Engineer: The target is a DUF6877 domain-containing protein: MKQLSIEDINLDMIPIKVLQDVDKRISDWRSMGGKDSDPYIQQQLRYLKRVELMANNAADTITYF

The starting nanobody, numbered sequentially along its chain, is: QLQLVESGGGLVQPGGSLRLSCEASGFTNIILLMGWYRQAPGKQRELVAFITYLSFTKYADSVKGRFTISRDNAKNTVYLQMNSLRPEDTAIYYCATKGANSGGGYRDFDYWGKGTPVTVSS

Structure prediction before any mutation:
């Protein structure tokens, strides 16, 4: 998959602190005239996806024994 | 207590504009999705637009270019600017939200407003 849409990311899995940081980065980018089609936005979406996958992996390794 | 308070509906001439607002209160987590649905008499409720916490937007094809959704994360408020209104936009417009950690799929909205009527008629 070469490009991500926001729909590809389960925002429920993203820590609030990370969402707030990415919100700031994207908001700043837009305020400077940046577009959502820019590579910087794809970088942010890929970062969110990595965070989601890390959260899934942490949940998978928790056991009660 | 969770509440969605809608405003801005009314009667307008074709070609006119309306701005809907919906303020969400009582949420303890961030609101991941905020959106607008509409239902005309005899029709199924349909998505008009939604906006994510990160301000990515989606629009129904029938409203693209005429409607603009926006949100104010500090106020937990979503807006729908409706321009170039047509008689077929006549409907009850419902605000909807999805809170964080609420489960369900993408677009599984948890909370709904009571609706604000919009009539586009000469």
């Amino acid at each position: 998959m070469k490009q991500l849409s926001i729909e590809d990311i389960n925002l429920d899995m993203i820590p609030i602190k990370v969402l707030q940081d990415v919100d700031k980065r994207i908001s700043d980018w837009r305020s400077m005239g940046g577009k959502d089609s820019d590579p910087y936005i794809q970088q942010q979406l890929r970062y969110l996806k990595r965070v989601e996958l890390m959260a899934n992996n942490a949940a998978d390794t928790i056991t009660y024994f | 207590q969770l509440q969605l308070v809608e405003s801005g509906g009314g009667l307008v001439q074709p070609g006119g504009s309306l701005r809907l607002s919906c303020e969400a209160s009582g949420f303890t987590n961030i609101i991941l999705l905020m959106g607008w649905y509409r239902q005309a008499p005899g029709k199924q409720r349909e998505l008009v637009a939604f906006i994510t916490y990160l301000s990515f937007t989606k629009y129904a094809d029938s409203v693209k270019g005429r409607f603009t959704i926006s949100r104010d994360n500090a106020k937990n408020t979503v807006y729908l600017q409706m321009n170039s209104l047509r008689p077929e936009d006549t409907a009850i417009y419902y605000c909807a939200t999805k809170g964080a950690n609420s489960g369900g799929g993408y677009r599984d909205f948890d909370y709904w407003g009571k609706g604000t009527p919009v009539t586009v008629s000469s």

Analyst: Every structure and binding effect discussed here is a computational prediction, not a measurement.

Engineer: What happens when the binder changes F to I at position 56 and G to S at position 103?

Analyst: The candidate underperforms in silico, so the starting design remains the current lead. Binder F56, in CDR2, nestles against target I6, I26, D36, I41 and L45, while G103 in CDR3 only grazes target D12. The candidate has no reliable pose. Isoleucine may fill that mostly hydrophobic patch less well, but either change could be responsible.

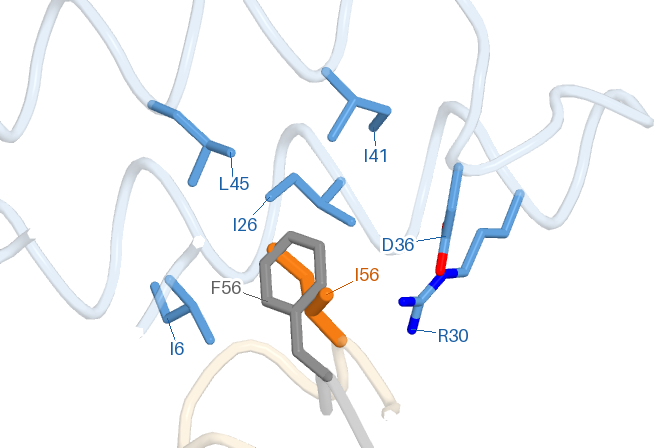
F to I at binder position 56 near target I6, I26, I41 and L45, with the old side chain gray, the new one orange and target residues blue. Each close-up shows one of several predicted models, with close polar atoms joined by dashes; a bond that most other predictions lack is treated as absent in the text.

Engineer: And Y to Q at position 53, with N to R at position 101?

Analyst: That pair is predicted to weaken binding and is dropped. Binder Y53, in CDR2, lies against the target's helical L19 and D23, and N101 in CDR3 makes a backbone hydrogen bond to target D12. The new contacts are uncertain, though glutamine would offer less flat packing surface than tyrosine.

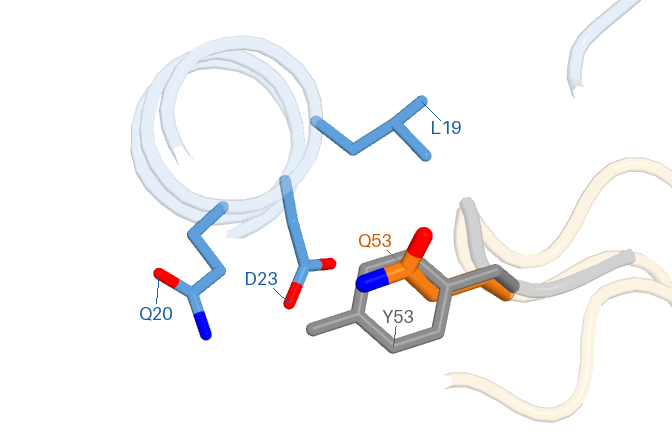
Y to Q at binder position 53, overlaid on the earlier pose beside target L19, Q20 and D23.

Engineer: What about K to F at position 58?

Analyst: Predicted binding is about the same, and the current lead keeps its lysine. Binder K58, in CDR2, rests against target E7 and forms a salt bridge with it. Phenylalanine gives up the charge pairing but touches both target I6 and E7, so added hydrophobic contact may offset the loss.

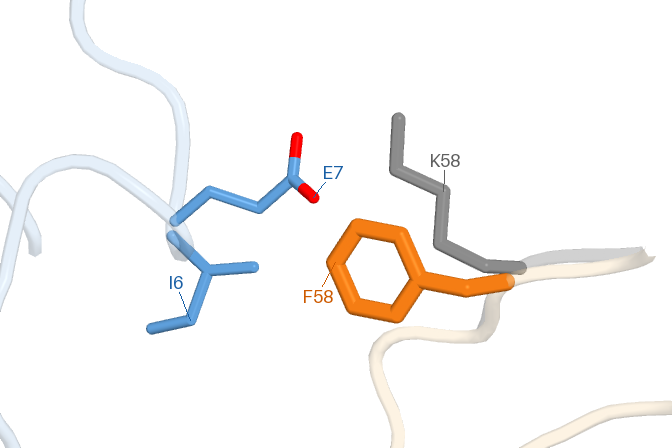
K to F at binder position 58, with target I6 and E7.

Engineer: How do Y to G at position 53 and Y to H at position 106 fare?

Analyst: They make a much poorer predicted binder. Glycine removes the ring that meets target L19 and D23, while histidine replaces the CDR3 ring lying against target E7. No dependable pose emerges, so lost packing is only a plausible explanation.

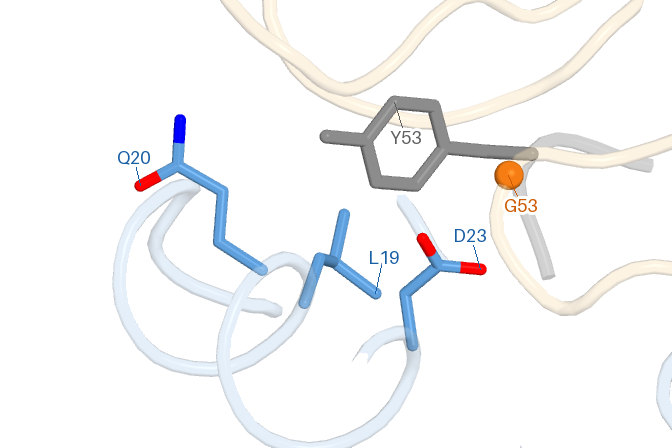
Y to G at binder position 53, with target L19, Q20 and D23.

Engineer: Take A to E at position 100 and Y to K at position 106.

Analyst: This is computed to be unfavorable. Binder A100, in CDR3, just brushes target D12, so a glutamate there might be repelled. Lysine could in principle pair with target E7, but it sacrifices the tyrosine ring that sits there. The modelled complex is too uncertain to settle either idea.

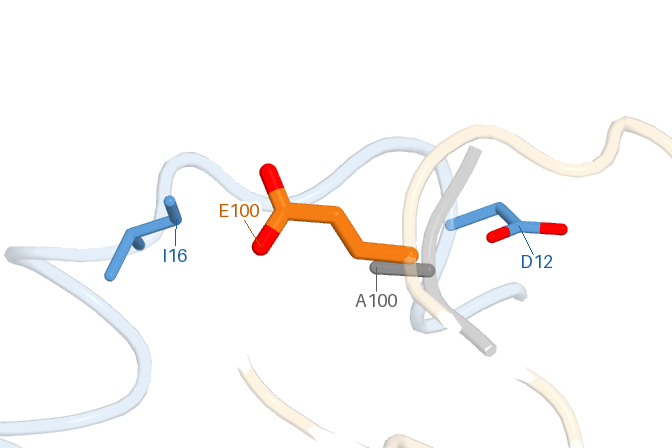
A to E at binder position 100, with target D12 and I16.

Engineer: What of Y to E at position 53, plus G to N at position 99?

Analyst: The candidate is predicted to bind worse and cannot be placed with confidence. Glutamate would put a negative charge near target D23, where the tyrosine ring rests. Binder G99, in CDR3, has only marginal contact with target D12, though replacing it could alter the loop's shape.

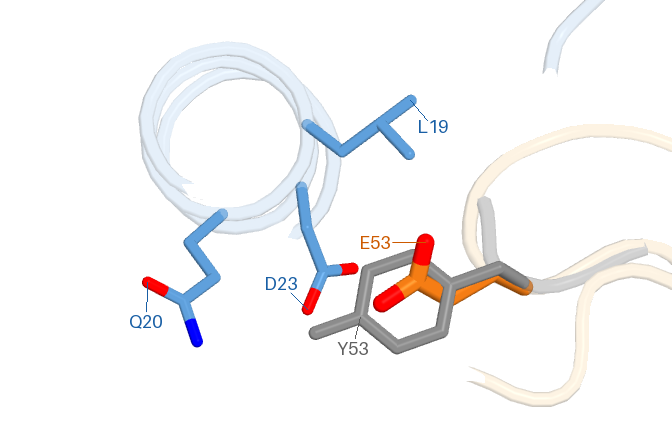
Y to E at binder position 53, overlaid on the earlier pose beside target L19, Q20 and D23.

Engineer: And L to Y at position 54, with Y to N at position 106?

Analyst: That underperforms in silico. Binder L54, in CDR2, fits against target V22 and D23 and makes a backbone hydrogen bond to target R30. Tyrosine may be too bulky there, and asparagine may cover target E7 less well, but there is no trustworthy pose to show it.

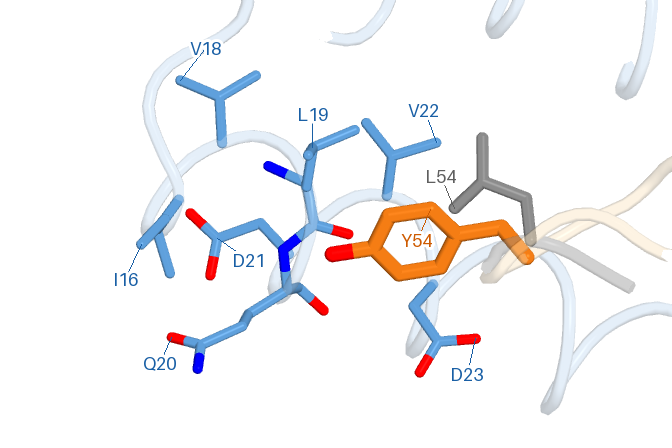
L to Y at binder position 54, overlaid on the earlier pose near target L19, V22 and D23.

Engineer: How about L to Y at position 32 and S to G at position 55?

Analyst: Together they are predicted to weaken binding greatly, and the starting design still leads. Binder L32, in CDR1, sits against target L11 and D12, while S55 in CDR2 has a backbone hydrogen bond to target R30. The new arrangement is unresolved. Crowding by the larger tyrosine is one possibility.

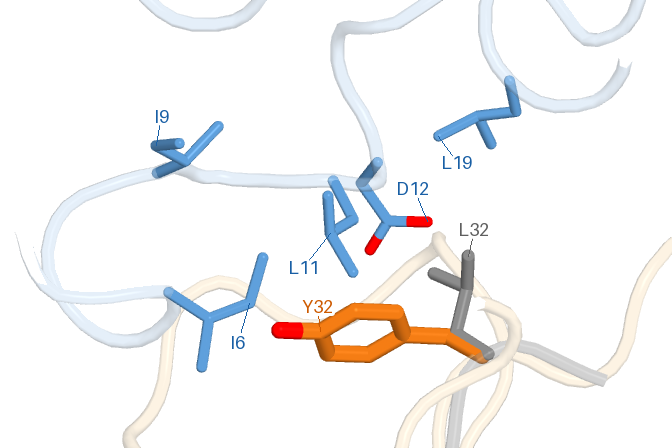
L to Y at binder position 32, overlaid on the earlier pose near target I9, L11 and D12.

Engineer: What about S to G at position 55 with A to R at position 100?

Analyst: This candidate outperforms in silico and becomes the current lead, carrying both changes. Where alanine hardly reaches target D12, arginine hydrogen-bonds to the backbone of target L11, D12 and I14 and lies along I16. Its long side chain ends in hydrogen-bond donors well suited to exposed carbonyls. Binder G55 loses the bond to target R30, so the contacts point toward arginine, although this pair alone cannot assign credit. Since G55 is tolerated here, binder Y32 looks the likelier problem in the previous candidate.

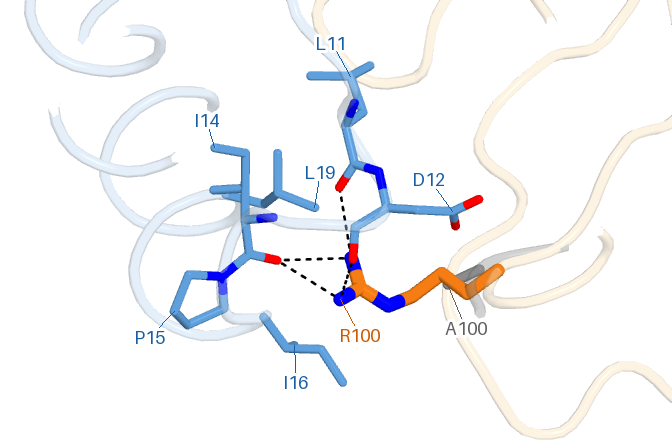
A to R at binder position 100, with target L11, D12, I14 and I16.

Engineer: What does N to G at position 101 do?

Analyst: It is predicted to strengthen binding and joins G55 and R100 in the current lead. The backbone hydrogen bond to target D12 is there before and after, so the contacts do not explain the gain. Glycine may let CDR3 take its bound shape with less strain.

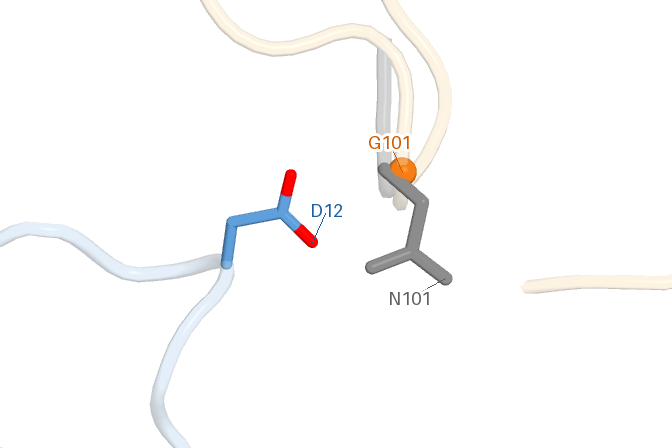
N to G at binder position 101, with target D12.

Engineer: And I to H at position 30, with L to W at position 54?

Analyst: That is computed to be strongly unfavorable, and neither change is kept. Binder I30, in CDR1, meets the hydrophobic target residues I16 and L19, which may suit histidine poorly. Tryptophan may overfill leucine's place beside target V22 and D23. Without a credible pose, both remain guesses.

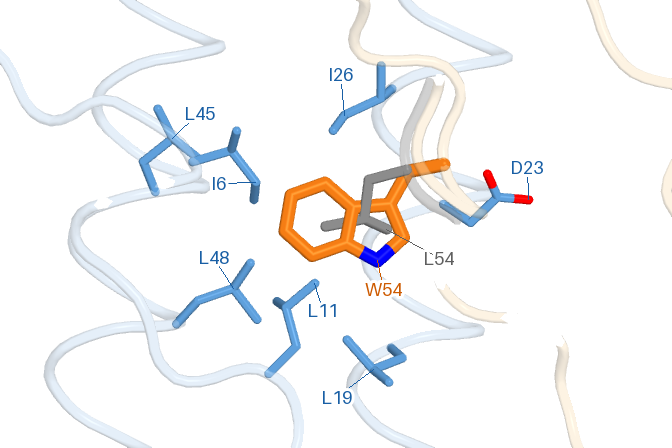
L to W at binder position 54, near target L19, D23, I26 and L45.

Engineer: How does R to S at position 100 fare?

Analyst: It is predicted to bind far worse, so arginine stays. In the current lead, R100 hydrogen-bonds to the backbone of target D12 and I14 and leans on I16. Serine merely skims target D12, and binder Y106 also loses its bond to the backbone of target I9. This single change supports the idea that arginine's reach anchors CDR3.

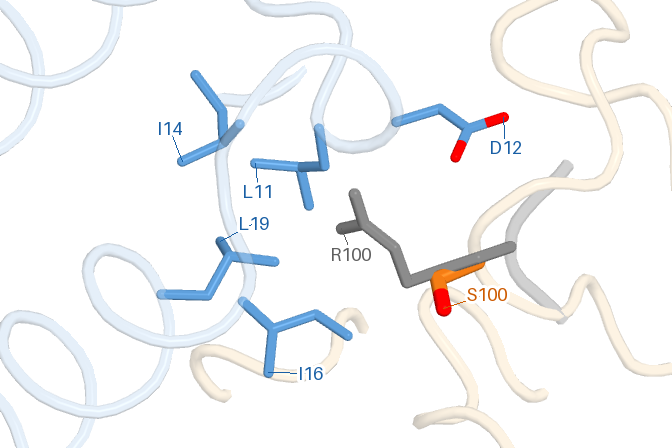
R to S at binder position 100, with target D12, I14 and I16.

Engineer: Take G to H at position 103 and Y to S at position 106.

Analyst: The result is a poorer predicted binder. In the current lead, Y106 hydrogen-bonds to the backbone of target I6 and I9 while covering E7. Serine, probably too short, holds no consistent contact, and neither does the histidine that replaces glycine near target D12. Binder I30 also loses touch with target L19.

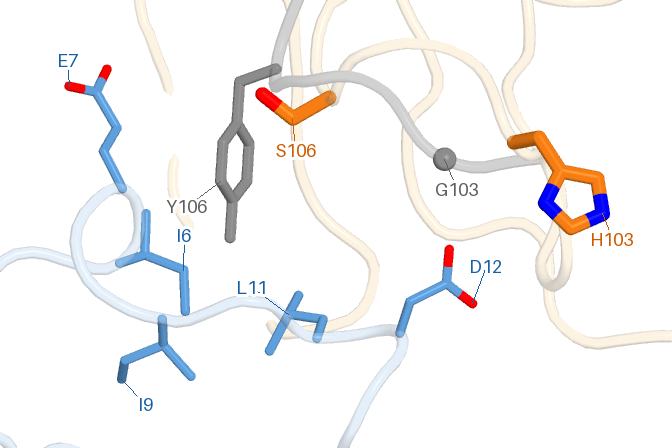
Y to S at binder position 106 and G to H at position 103, with target I6, E7, I9 and D12.

Engineer: What about G to T at position 99?

Analyst: It underperforms in silico. Binder G99 has no persistent target contact in the current lead, and threonine only brushes target D12, so the contacts offer little explanation. A branched side chain may restrict the backbone next to binder R100.

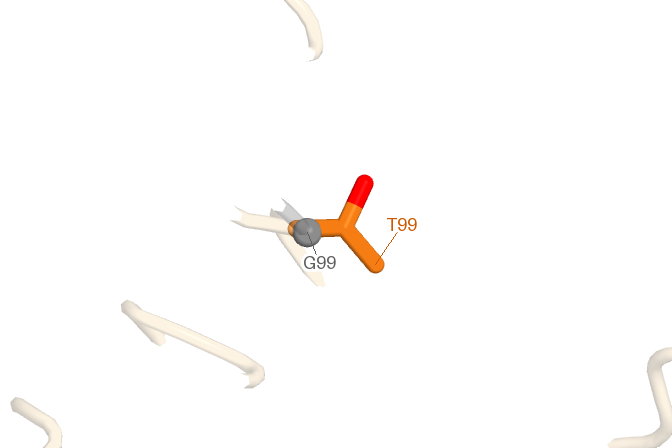
G to T at binder position 99, with no target residue near enough to draw.

Engineer: And Y to F at position 53, plus S to I at position 102?

Analyst: The pair is predicted to weaken binding, though the contacts do not reveal why. Phenylalanine still rests on target L19 and D23, and binder position 102, in CDR3, still grazes target D12. Either the missing hydroxyl or a hydrophobic isoleucine near that aspartate could carry the cost.

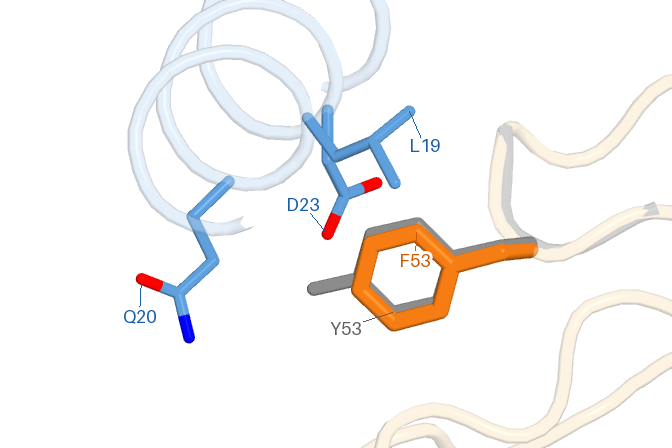
Y to F at binder position 53, with target L19, Q20 and D23.

Engineer: What comes of R to I at position 100 and Y to H at position 106?

Analyst: They underperform by a wide margin in silico. Isoleucine keeps the contact with target I16 but cannot make arginine's hydrogen bonds. Histidine touches target E7 and N10 and bonds to the E7 backbone, replacing tyrosine's bonds to target I6 and I9. Binder G103 gains a backbone hydrogen bond to target D12, yet the new contacts apparently fail to make up for the old.

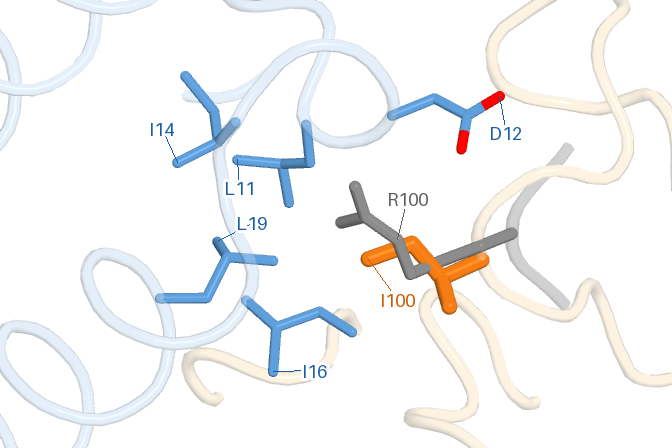
R to I at binder position 100, with target D12, I14 and I16.

Engineer: How about Y to H at position 53 with R to L at position 100?

Analyst: That candidate is a far poorer predicted binder, with no reliable placement. Leucine's side chain cannot donate hydrogen bonds to the backbone of target D12 and I14, and histidine offers target L19 and D23 a smaller ring. Both may contribute.

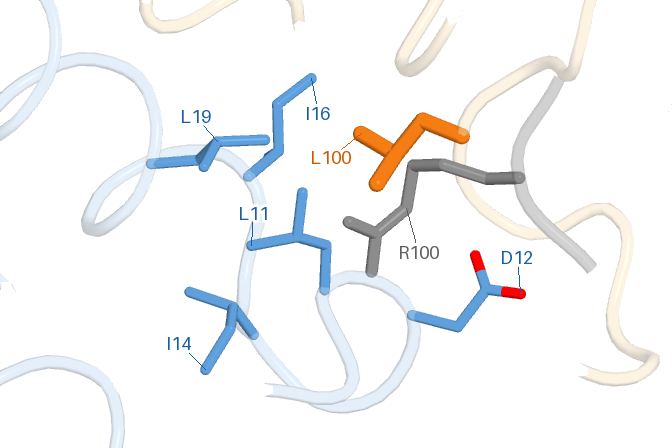
R to L at binder position 100, with target D12, I14 and I16.

Engineer: What does L to R at position 32 do?

Analyst: It is predicted to weaken binding sharply. Leucine's packing against target L11 and D12 gives way to an uncertain pose, even though arginine might seem a partner for the aspartate. Together with the earlier tyrosine candidate, this suggests a site that prefers a compact hydrophobic side chain.

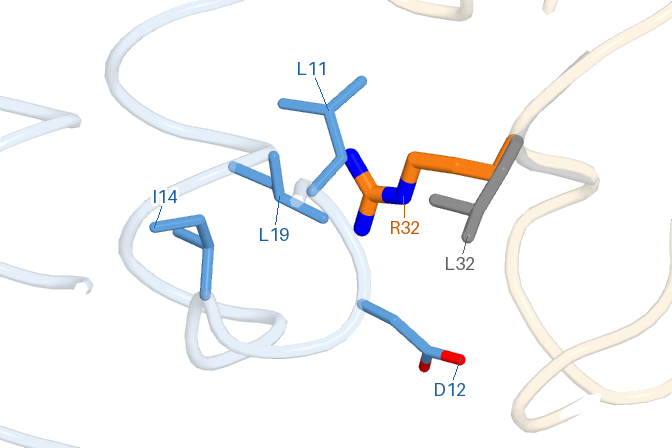
L to R at binder position 32, overlaid on the earlier pose near target L11, D12 and I14.

Engineer: And F to R at position 56?

Analyst: It is computed to be highly unfavorable. Phenylalanine contacts target I6, I26, D36, I41 and L45, whereas the arginine candidate finds no convincing fit. Burying a charge among those hydrophobic side chains probably costs more than target D36 could repay.

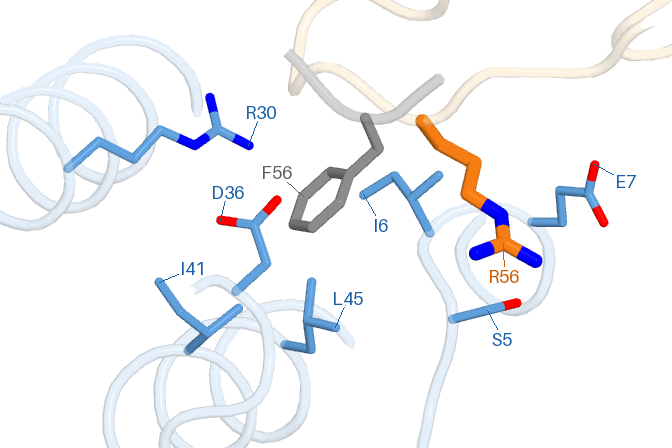
F to R at binder position 56, with target I6, D36, I41 and L45.

Engineer: Which design is best overall?

Analyst: It is the one with S to G at position 55, A to R at position 100 and N to G at position 101. It is predicted to bind far better than the start, with moderate confidence in the modelled interface.

Its sequence is: QLQLVESGGGLVQPGGSLRLSCEASGFTNIILLMGWYRQAPGKQRELVAFITYLGFTKYADSVKGRFTISRDNAKNTVYLQMNSLRPEDTAIYYCATKGRGSGGGYRDFDYWGKGTPVTVSS

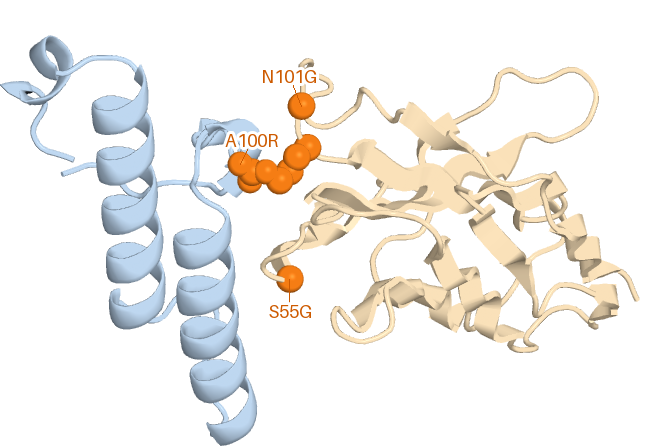
The whole final complex, with the target pale blue, the binder pale orange and side chains that differ from the start as orange spheres.

Engineer: What does this target want from a binder?

Analyst: The predictions favor hydrophobic packing from CDR1 and CDR2. That means aromatic F56 against target I6, I26, I41 and L45, and Y53 against target L19 and D23. Medium-sized aliphatic residues complete the surface: binder I30 on target I16 and L19, binder L32 on target L11, and binder L54 on target V22.

In CDR3, they favor side chains that reach the target's backbone, with binder R100 bonding to target D12 and I14, and binder Y106 to target I6 and I9. Glycine is preferred on both sides of that arginine. Binder K58 and R107 form salt bridges with target E7, although phenylalanine serves about equally at position 58.

The predictions argue against arginine at binder positions 32 and 56, and against a short or purely hydrophobic side chain at 100. They also discourage bulky rings at 54, histidine at 30 and replacing either Y53 or Y106, though that evidence comes only from paired changes.